# Substitutions in a nanobody against a Sphingomonas phosphatase-domain protein

The target was the tyrosine specific protein phosphatases domain-containing protein from Sphingomonas.

Target sequence, possibly one domain of the protein: MFEVRIENAPAALRLMEEGWPTCIISLVGDDLRFDLPQFGPKHFIARFHDVEATLPGYVPPSGDMLRAALKHAANLNDGDRLLVHCHAGKSRSPAMVIGILISAGLSASEAMSRVKALRPFVIPNRLMISILDDLLGQGGELVRVVEDHYKSLPAEAALPNRGGWNL

Starting nanobody, numbered sequentially along the chain: EVQLVESGGGLVQPGGSLRLSCAASGRTSSVDLVGWFRQAPGKGRELVASIELDEGSTYYPDSVEGRFTISRDNAKRMVYLQMNSLRAEDTAVYYCAAIDLLVPSDDYDYWGQGTQVTVSS

All structures and binding effects described here were predicted by computer, and none was measured in a laboratory.

Mutant 1. The model's output for S30F/L33I was impaired binding to the target. In the binder's CDR1, Ser30 had made no lasting contact, while Leu33 had rested against target Pro10. The mutant could not be placed reliably on the target, so the contacts did not show whether the added ring or the reshaped aliphatic side chain was responsible. The starting design stayed.

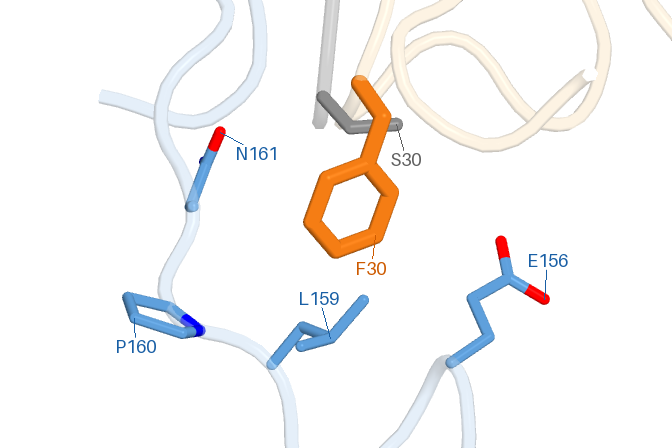
S30F near target Glu156, Leu159 and Pro160, with the old side chain in gray, the new one in orange and target residues in blue. Only one of the repeated predictions is pictured each time, with dashes for its possible hydrogen bonds; the text follows the consensus of the predictions, so the two can differ.

Mutant 2. Checked in silico, R27Y/D106Y looked like a downgrade. Binder Arg27 had no steady partner, but Asp106 in CDR3 had formed a salt bridge with target Arg92 and hydrogen bonds to the backbone of target Ala88, Gly89 and Lys90. Such a loop suits a small anion, and a bulky, neutral tyrosine probably fitted poorly, although no dependable complex emerged to confirm it. Neither substitution was kept.

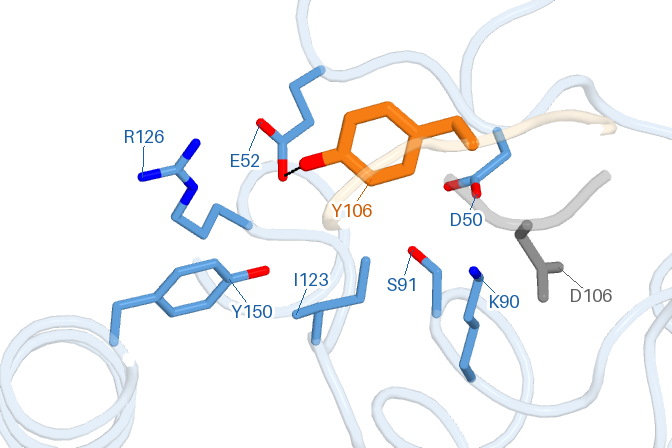
D106Y among target Asp50, Lys90, Ser91 and Ile123.

Mutant 3. The predicted effect of L101F/D106S on affinity was detrimental, and the pair was dropped. Binder Leu101 had only grazed target Lys90, Phe121 and Arg162. The new binding geometry was uncertain, but serine at 106 would have lacked the charge that paired with target Arg92, suggesting that a small polar side chain was not enough there.

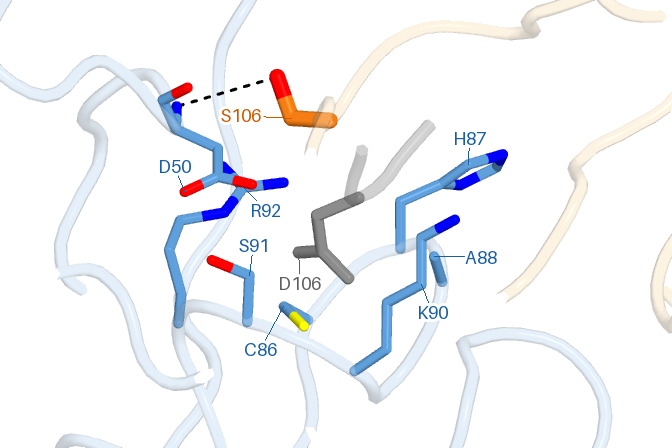
D106S beside target Cys86, Ala88, Ser91 and Arg92.

Mutant 4. For L53N/D54G in CDR2, the model returned greatly improved binding. Binder Leu53 had leaned on target Trp165, whereas Asn53 hydrogen-bonded to that residue's backbone. Position 54 stayed at the margin of the interface. Elsewhere, binder Asp32 and Glu52 gained salt bridges to target Arg162 and Arg14 respectively, and binder Ser57 also met Arg14, although binder Asn74 lost its hydrogen bond to Trp165. Asparagine and glycine allow unusual backbone angles, so together they may have let the loop settle better. This became the best design so far.

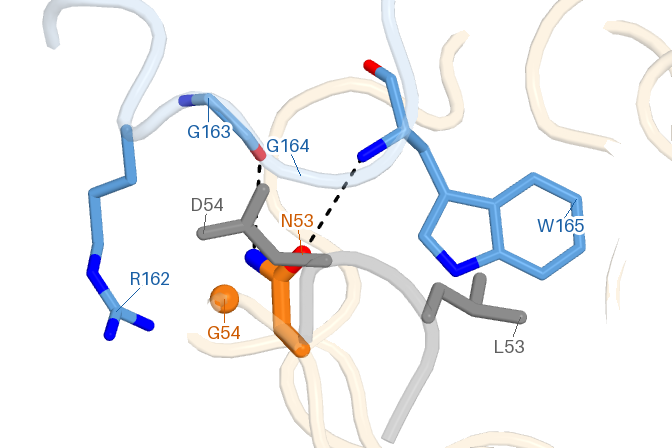
L53N/D54G alongside target Arg162, Gly163, Gly164 and Trp165.

Mutant 5. In silico, D32Y/E52D looked like a major downgrade from that design. Binder Asp32 had hydrogen-bonded to target Asn8 and paired with target Arg119 and Arg162, while binder Glu52 had paired with target Arg14. The mutant had no trustworthy pose. Removing one carboxylate and shortening the reach of the other plausibly disrupted those salt bridges, and both substitutions were discarded.

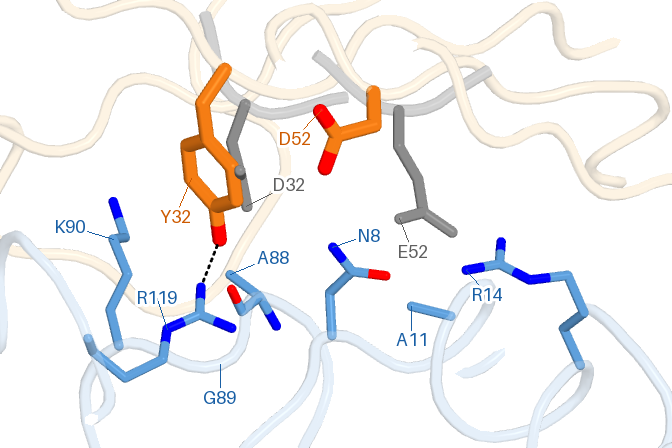
D32Y/E52D with target Asn8, Ala11, Arg14 and Arg119.

Mutant 6. The computed effect of L102F/P104E on affinity was beneficial. In CDR3, Leu102 had contacted target Glu156 and Leu159, and Phe102 now lay against target Phe121, Leu159 and Pro160, a nonpolar patch suited to an aromatic ring. Binder Pro104 had only brushed target Ile123, whereas Glu104 packed against both Ile123 and Phe121, presumably through its methylene groups. Binder Leu101 also reached target Pro120, and binder Asp106 added a hydrogen bond to the backbone of target Ser91. Both substitutions were carried forward.

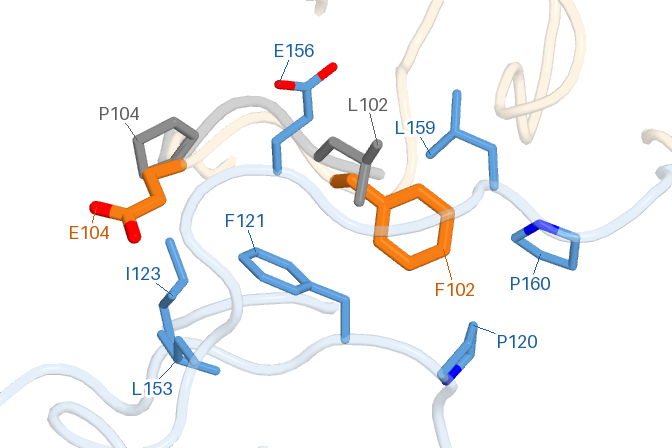
L102F/P104E with target Phe121, Ile123, Leu159 and Pro160.

Mutant 7. Modelling I99D/E104P gave severely impaired binding, so the best design so far was unchanged. Binder Ile99 had sat against target Asn8 and Ala88, where aspartate might have buried an unpaired charge. Restoring proline at 104 may also have given up the packing on target Phe121 and Ile123. Without a reliable structure, both remained inferences.

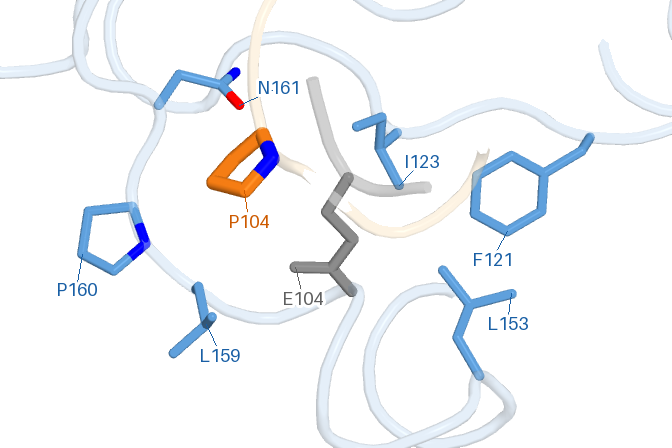
E104P near target Phe121, Ile123 and Leu159.

Mutant 8. A computational check of S57G/Y108R pointed to a large downgrade. Binder Ser57 had touched target Arg14, and binder Tyr108 had lain just within reach of target Pro10 and Arg33. No clear binding mode was found. Glycine removed a side chain from the interface, and arginine may have brought a repelling charge close to target Arg33. The pair was set aside.

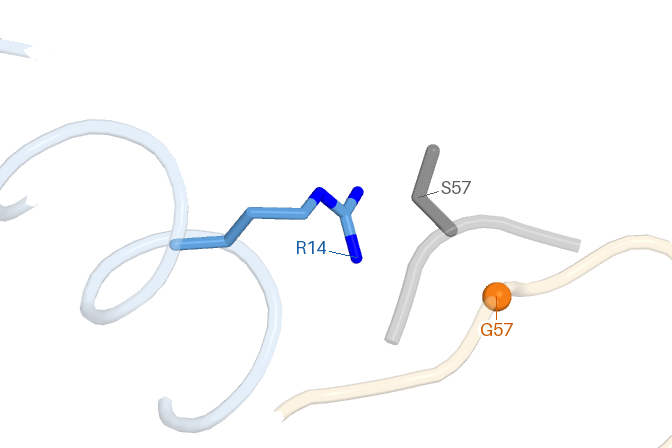
S57G next to target Arg14.

Mutant 9. The expected effect of V34I/S105I on affinity was strongly detrimental. Binder Ile34 still met target Trp165, as valine had, but Ile105 lost the backbone hydrogen bond that Ser105 had made to target Lys90. Packing around Trp165 shifted from binder Ala24 to Ile51 and Asn53, and framework residues Phe37 and Leu47 lost contacts with target Arg33. The extra bulk may have nudged the nanobody out of register. Neither change was retained.

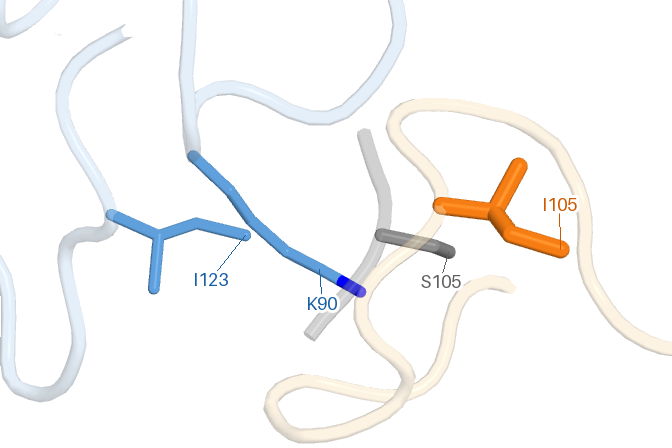
S105I with target Lys90 and Ile123.

Mutant 10. The model's verdict on T58Q/D106N was sharply impaired binding, and the mutant was dropped. Binder Thr58 had scarcely reached target Arg14, whereas binder Asp106 had hydrogen-bonded along the target backbone from His87 to Ser91 and paired with Arg92. Asparagine is nearly the same size but neutral, which hinted that the charge mattered. The mutant's placement was unresolved, however, and T58Q could have contributed.

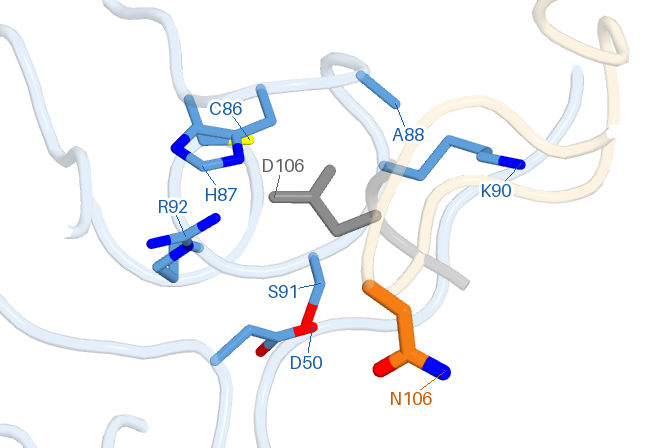
D106N laid onto the earlier design's pose, with target Cys86, His87, Ser91 and Arg92.

Mutant 11. Tested in silico, L33A/Y108F looked like an upgrade. Shrinking binder Leu33 to alanine gave up its contact with target Pro10. Binder Phe108 then nestled against target Pro10, Leu32 and Phe34, where tyrosine had made only glancing contact with the target. The smaller residue at 33 may have made room, while losing the hydroxyl probably suited this greasy patch. Binder Phe37 moved from target Arg33 to Leu32 and Phe34, and binder Arg45 also met Leu32, although binder Asp106 lost its hydrogen bond to target His87 and its packing on Ala88. This became the best design so far.

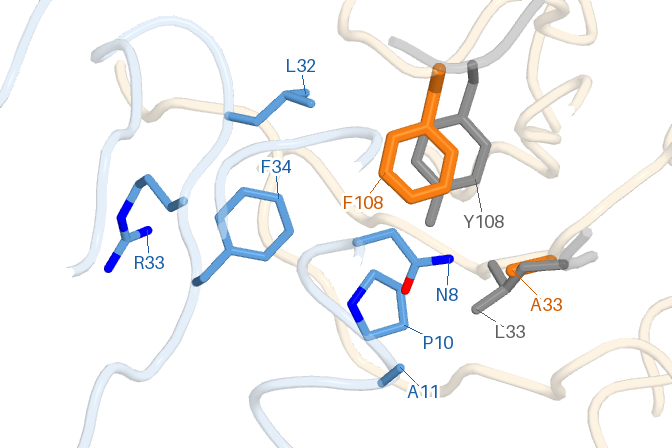
L33A/Y108F with target Asn8, Pro10, Leu32 and Phe34.

Mutant 12. For S30G/D100E, the predicted effect on affinity was very unfavorable. Binder Ser30 had no stable contact, and binder Asp100 had bonded to target Lys90 through its backbone, which glutamate could in principle also do. The mutant gave no credible pose, and the old contacts did not explain so large a loss. It was not kept.

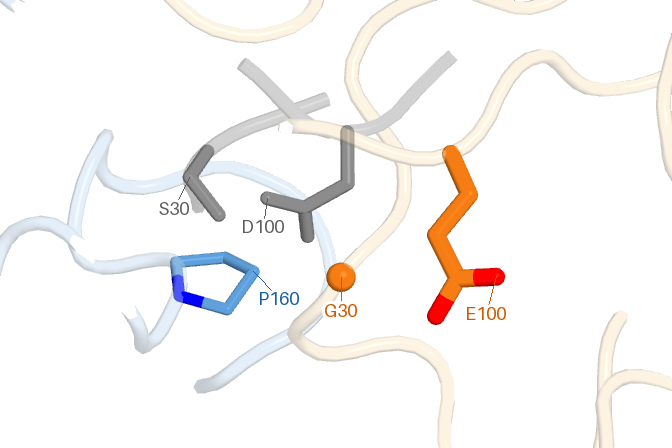
S30G/D100E shown with target Pro160.

Mutant 13. The model reported weaker binding for S29G/F102E. Binder Gly29 gained a backbone hydrogen bond to target Arg162, which serine had only skimmed. Binder Glu102, however, kept just a faint touch on target Phe121 and none on Leu159 or Pro160, and neighboring Glu104 also slipped off Phe121. Trading a ring for a charge at this nonpolar patch probably outweighed the new bond. Mutant 11 remained the best design so far.

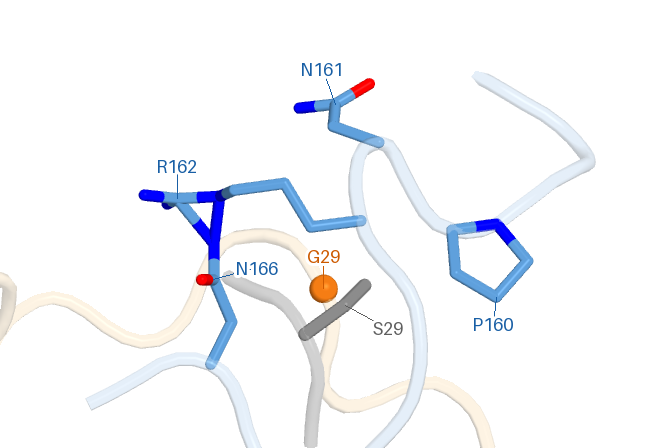
S29G near target Asn161, Arg162 and Asn166.

Mutant 14. On the computer, S30P/S105P looked like a steep downgrade and was rejected. Binder Ser30 had lacked a regular partner, but the backbone of Ser105 had hydrogen-bonded to target Lys90. Proline restricts the backbone and has no amide hydrogen, so it may have distorted either loop, including the stretch beside binder Asp106. The modelled complex was too uncertain to tell.

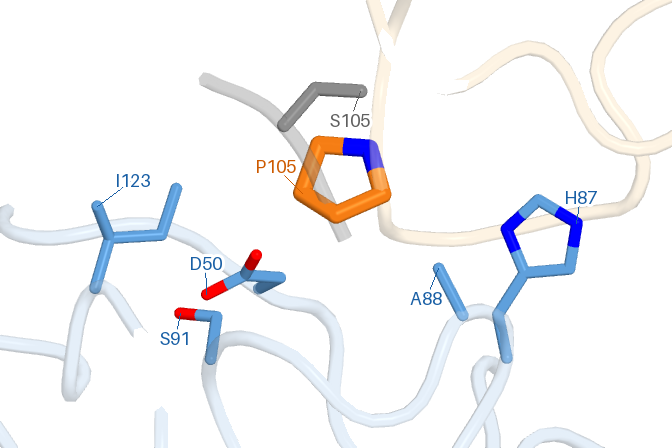
S105P with target Asp50, His87, Ala88 and Ser91.

Mutant 15. The modelled effect of D32Y/L101E on affinity was highly detrimental. Binder Tyr32 found hydrogen bonds to target Arg119 and the backbone of Ala88, but these replaced aspartate's salt bridge to Arg119 and its bond to target Asn8. Binder Glu101 contacted target Phe121 where leucine had met Pro120, while binder Phe102 lost target Pro160 and binder Glu104 lost Phe121. The new bonds apparently could not repay the lost charge pairing and disturbed packing. Both substitutions were left behind.

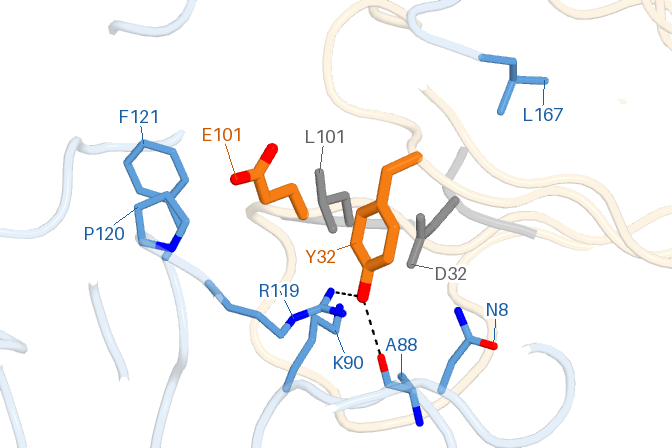
D32Y/L101E with target Asn8, Ala88, Arg119, Pro120 and Phe121.

Mutant 16. Model output for F102L/D106K showed much poorer binding. Binder Lys106 formed a salt bridge with the target's Glu52, but lost aspartate's hydrogen bonds along target Ala88 to Arg92 and its pairing with Arg92. A long cation was probably a poor match for a pocket that had held an anion. Binder Leu102 also returned to target Glu156 and Leu159, giving up Phe121 and Pro160, so the blame could not be assigned to one change. The mutant was discarded.

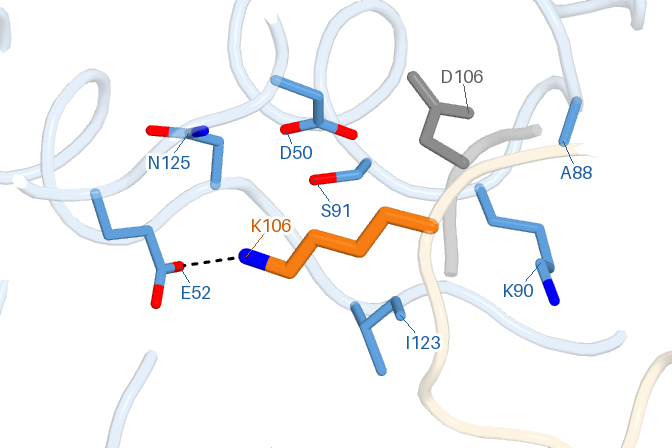
D106K among target Asp50, Glu52, Ser91 and Ile123.

Mutant 17. Checked computationally, S30D/N53P appeared to be a substantial downgrade. Binder Asn53 had by now only a light contact with target Arg162, and neither new residue did more than graze the target. Elsewhere, binder Asp32 lost its hydrogen bond to target Asn8, and binder Phe37 and Arg45 slid from target Leu32 to Arg33, bringing the arginines' positive charges together. The harm may therefore have been indirect. The pair was not adopted.

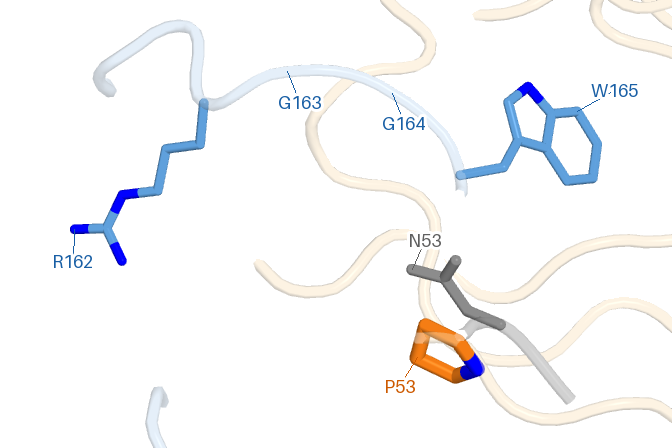
N53P alongside target Arg162, Gly164 and Trp165.

Mutant 18. The effect predicted for Y59V/E104D was a large loss of affinity, and neither substitution was kept. Binder Tyr59 in CDR2 had spanned Leu13, Arg14 and Glu17 on a target helix, and binder Glu104 had reached target Phe121 and Ile123. Both replacements were shorter and may have fallen short of those surfaces, though no firm pose was available to show it.

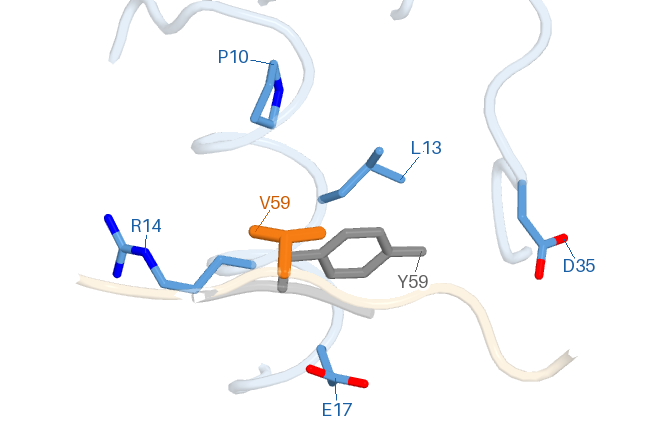
Y59V laid onto the earlier design's pose, with target Leu13, Arg14 and Glu17.

The best design overall was mutant 11, which carried L33A/L53N/D54G/L102F/P104E/Y108F and was predicted to bind far better than the starting nanobody, with a confidently modelled interface.

Final sequence: EVQLVESGGGLVQPGGSLRLSCAASGRTSSVDAVGWFRQAPGKGRELVASIENGEGSTYYPDSVEGRFTISRDNAKRMVYLQMNSLRAEDTAVYYCAAIDLFVESDDFDYWGQGTQVTVSS

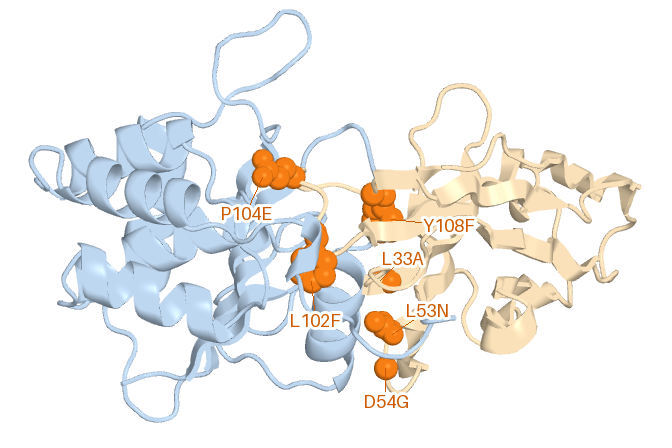
The whole final complex, with the target in pale blue, the binder in pale orange and the side chains that differ from the start as orange spheres.

Taken together, the predictions favored a binder that placed Asp106 in the target loop from Cys86 to Arg92, with the backbone of binder residues 100, 103 and 105 and the side chain of Asp109 holding target Lys90. They also favored binder Asp32 and Glu52 as acidic partners for target Arg119 and Arg14.

On the nonpolar surfaces, the preferred design set Phe102 against target Phe121, Leu159 and Pro160, and Phe108, accompanied by a small Ala33, against target Pro10, Leu32 and Phe34. It kept side chains with reach at binder Tyr59 and Glu104, and asparagine and glycine at 53 and 54. Binder Ala24, Thr28, Val31, Val34, Asn74 and Val79 enclosed target Trp165.

The predictions went against mutants that replaced binder Asp106 or Asp32, put charges at 99, 101, 102 or 108, shortened Glu52, Tyr59 or Glu104, or placed proline at 53 or a proline or isoleucine at 105. Every mutant that altered binder Ser30 also fared worse, despite that residue's lack of steady contacts. Because all substitutions came in pairs, each preference for a single position remained an inference.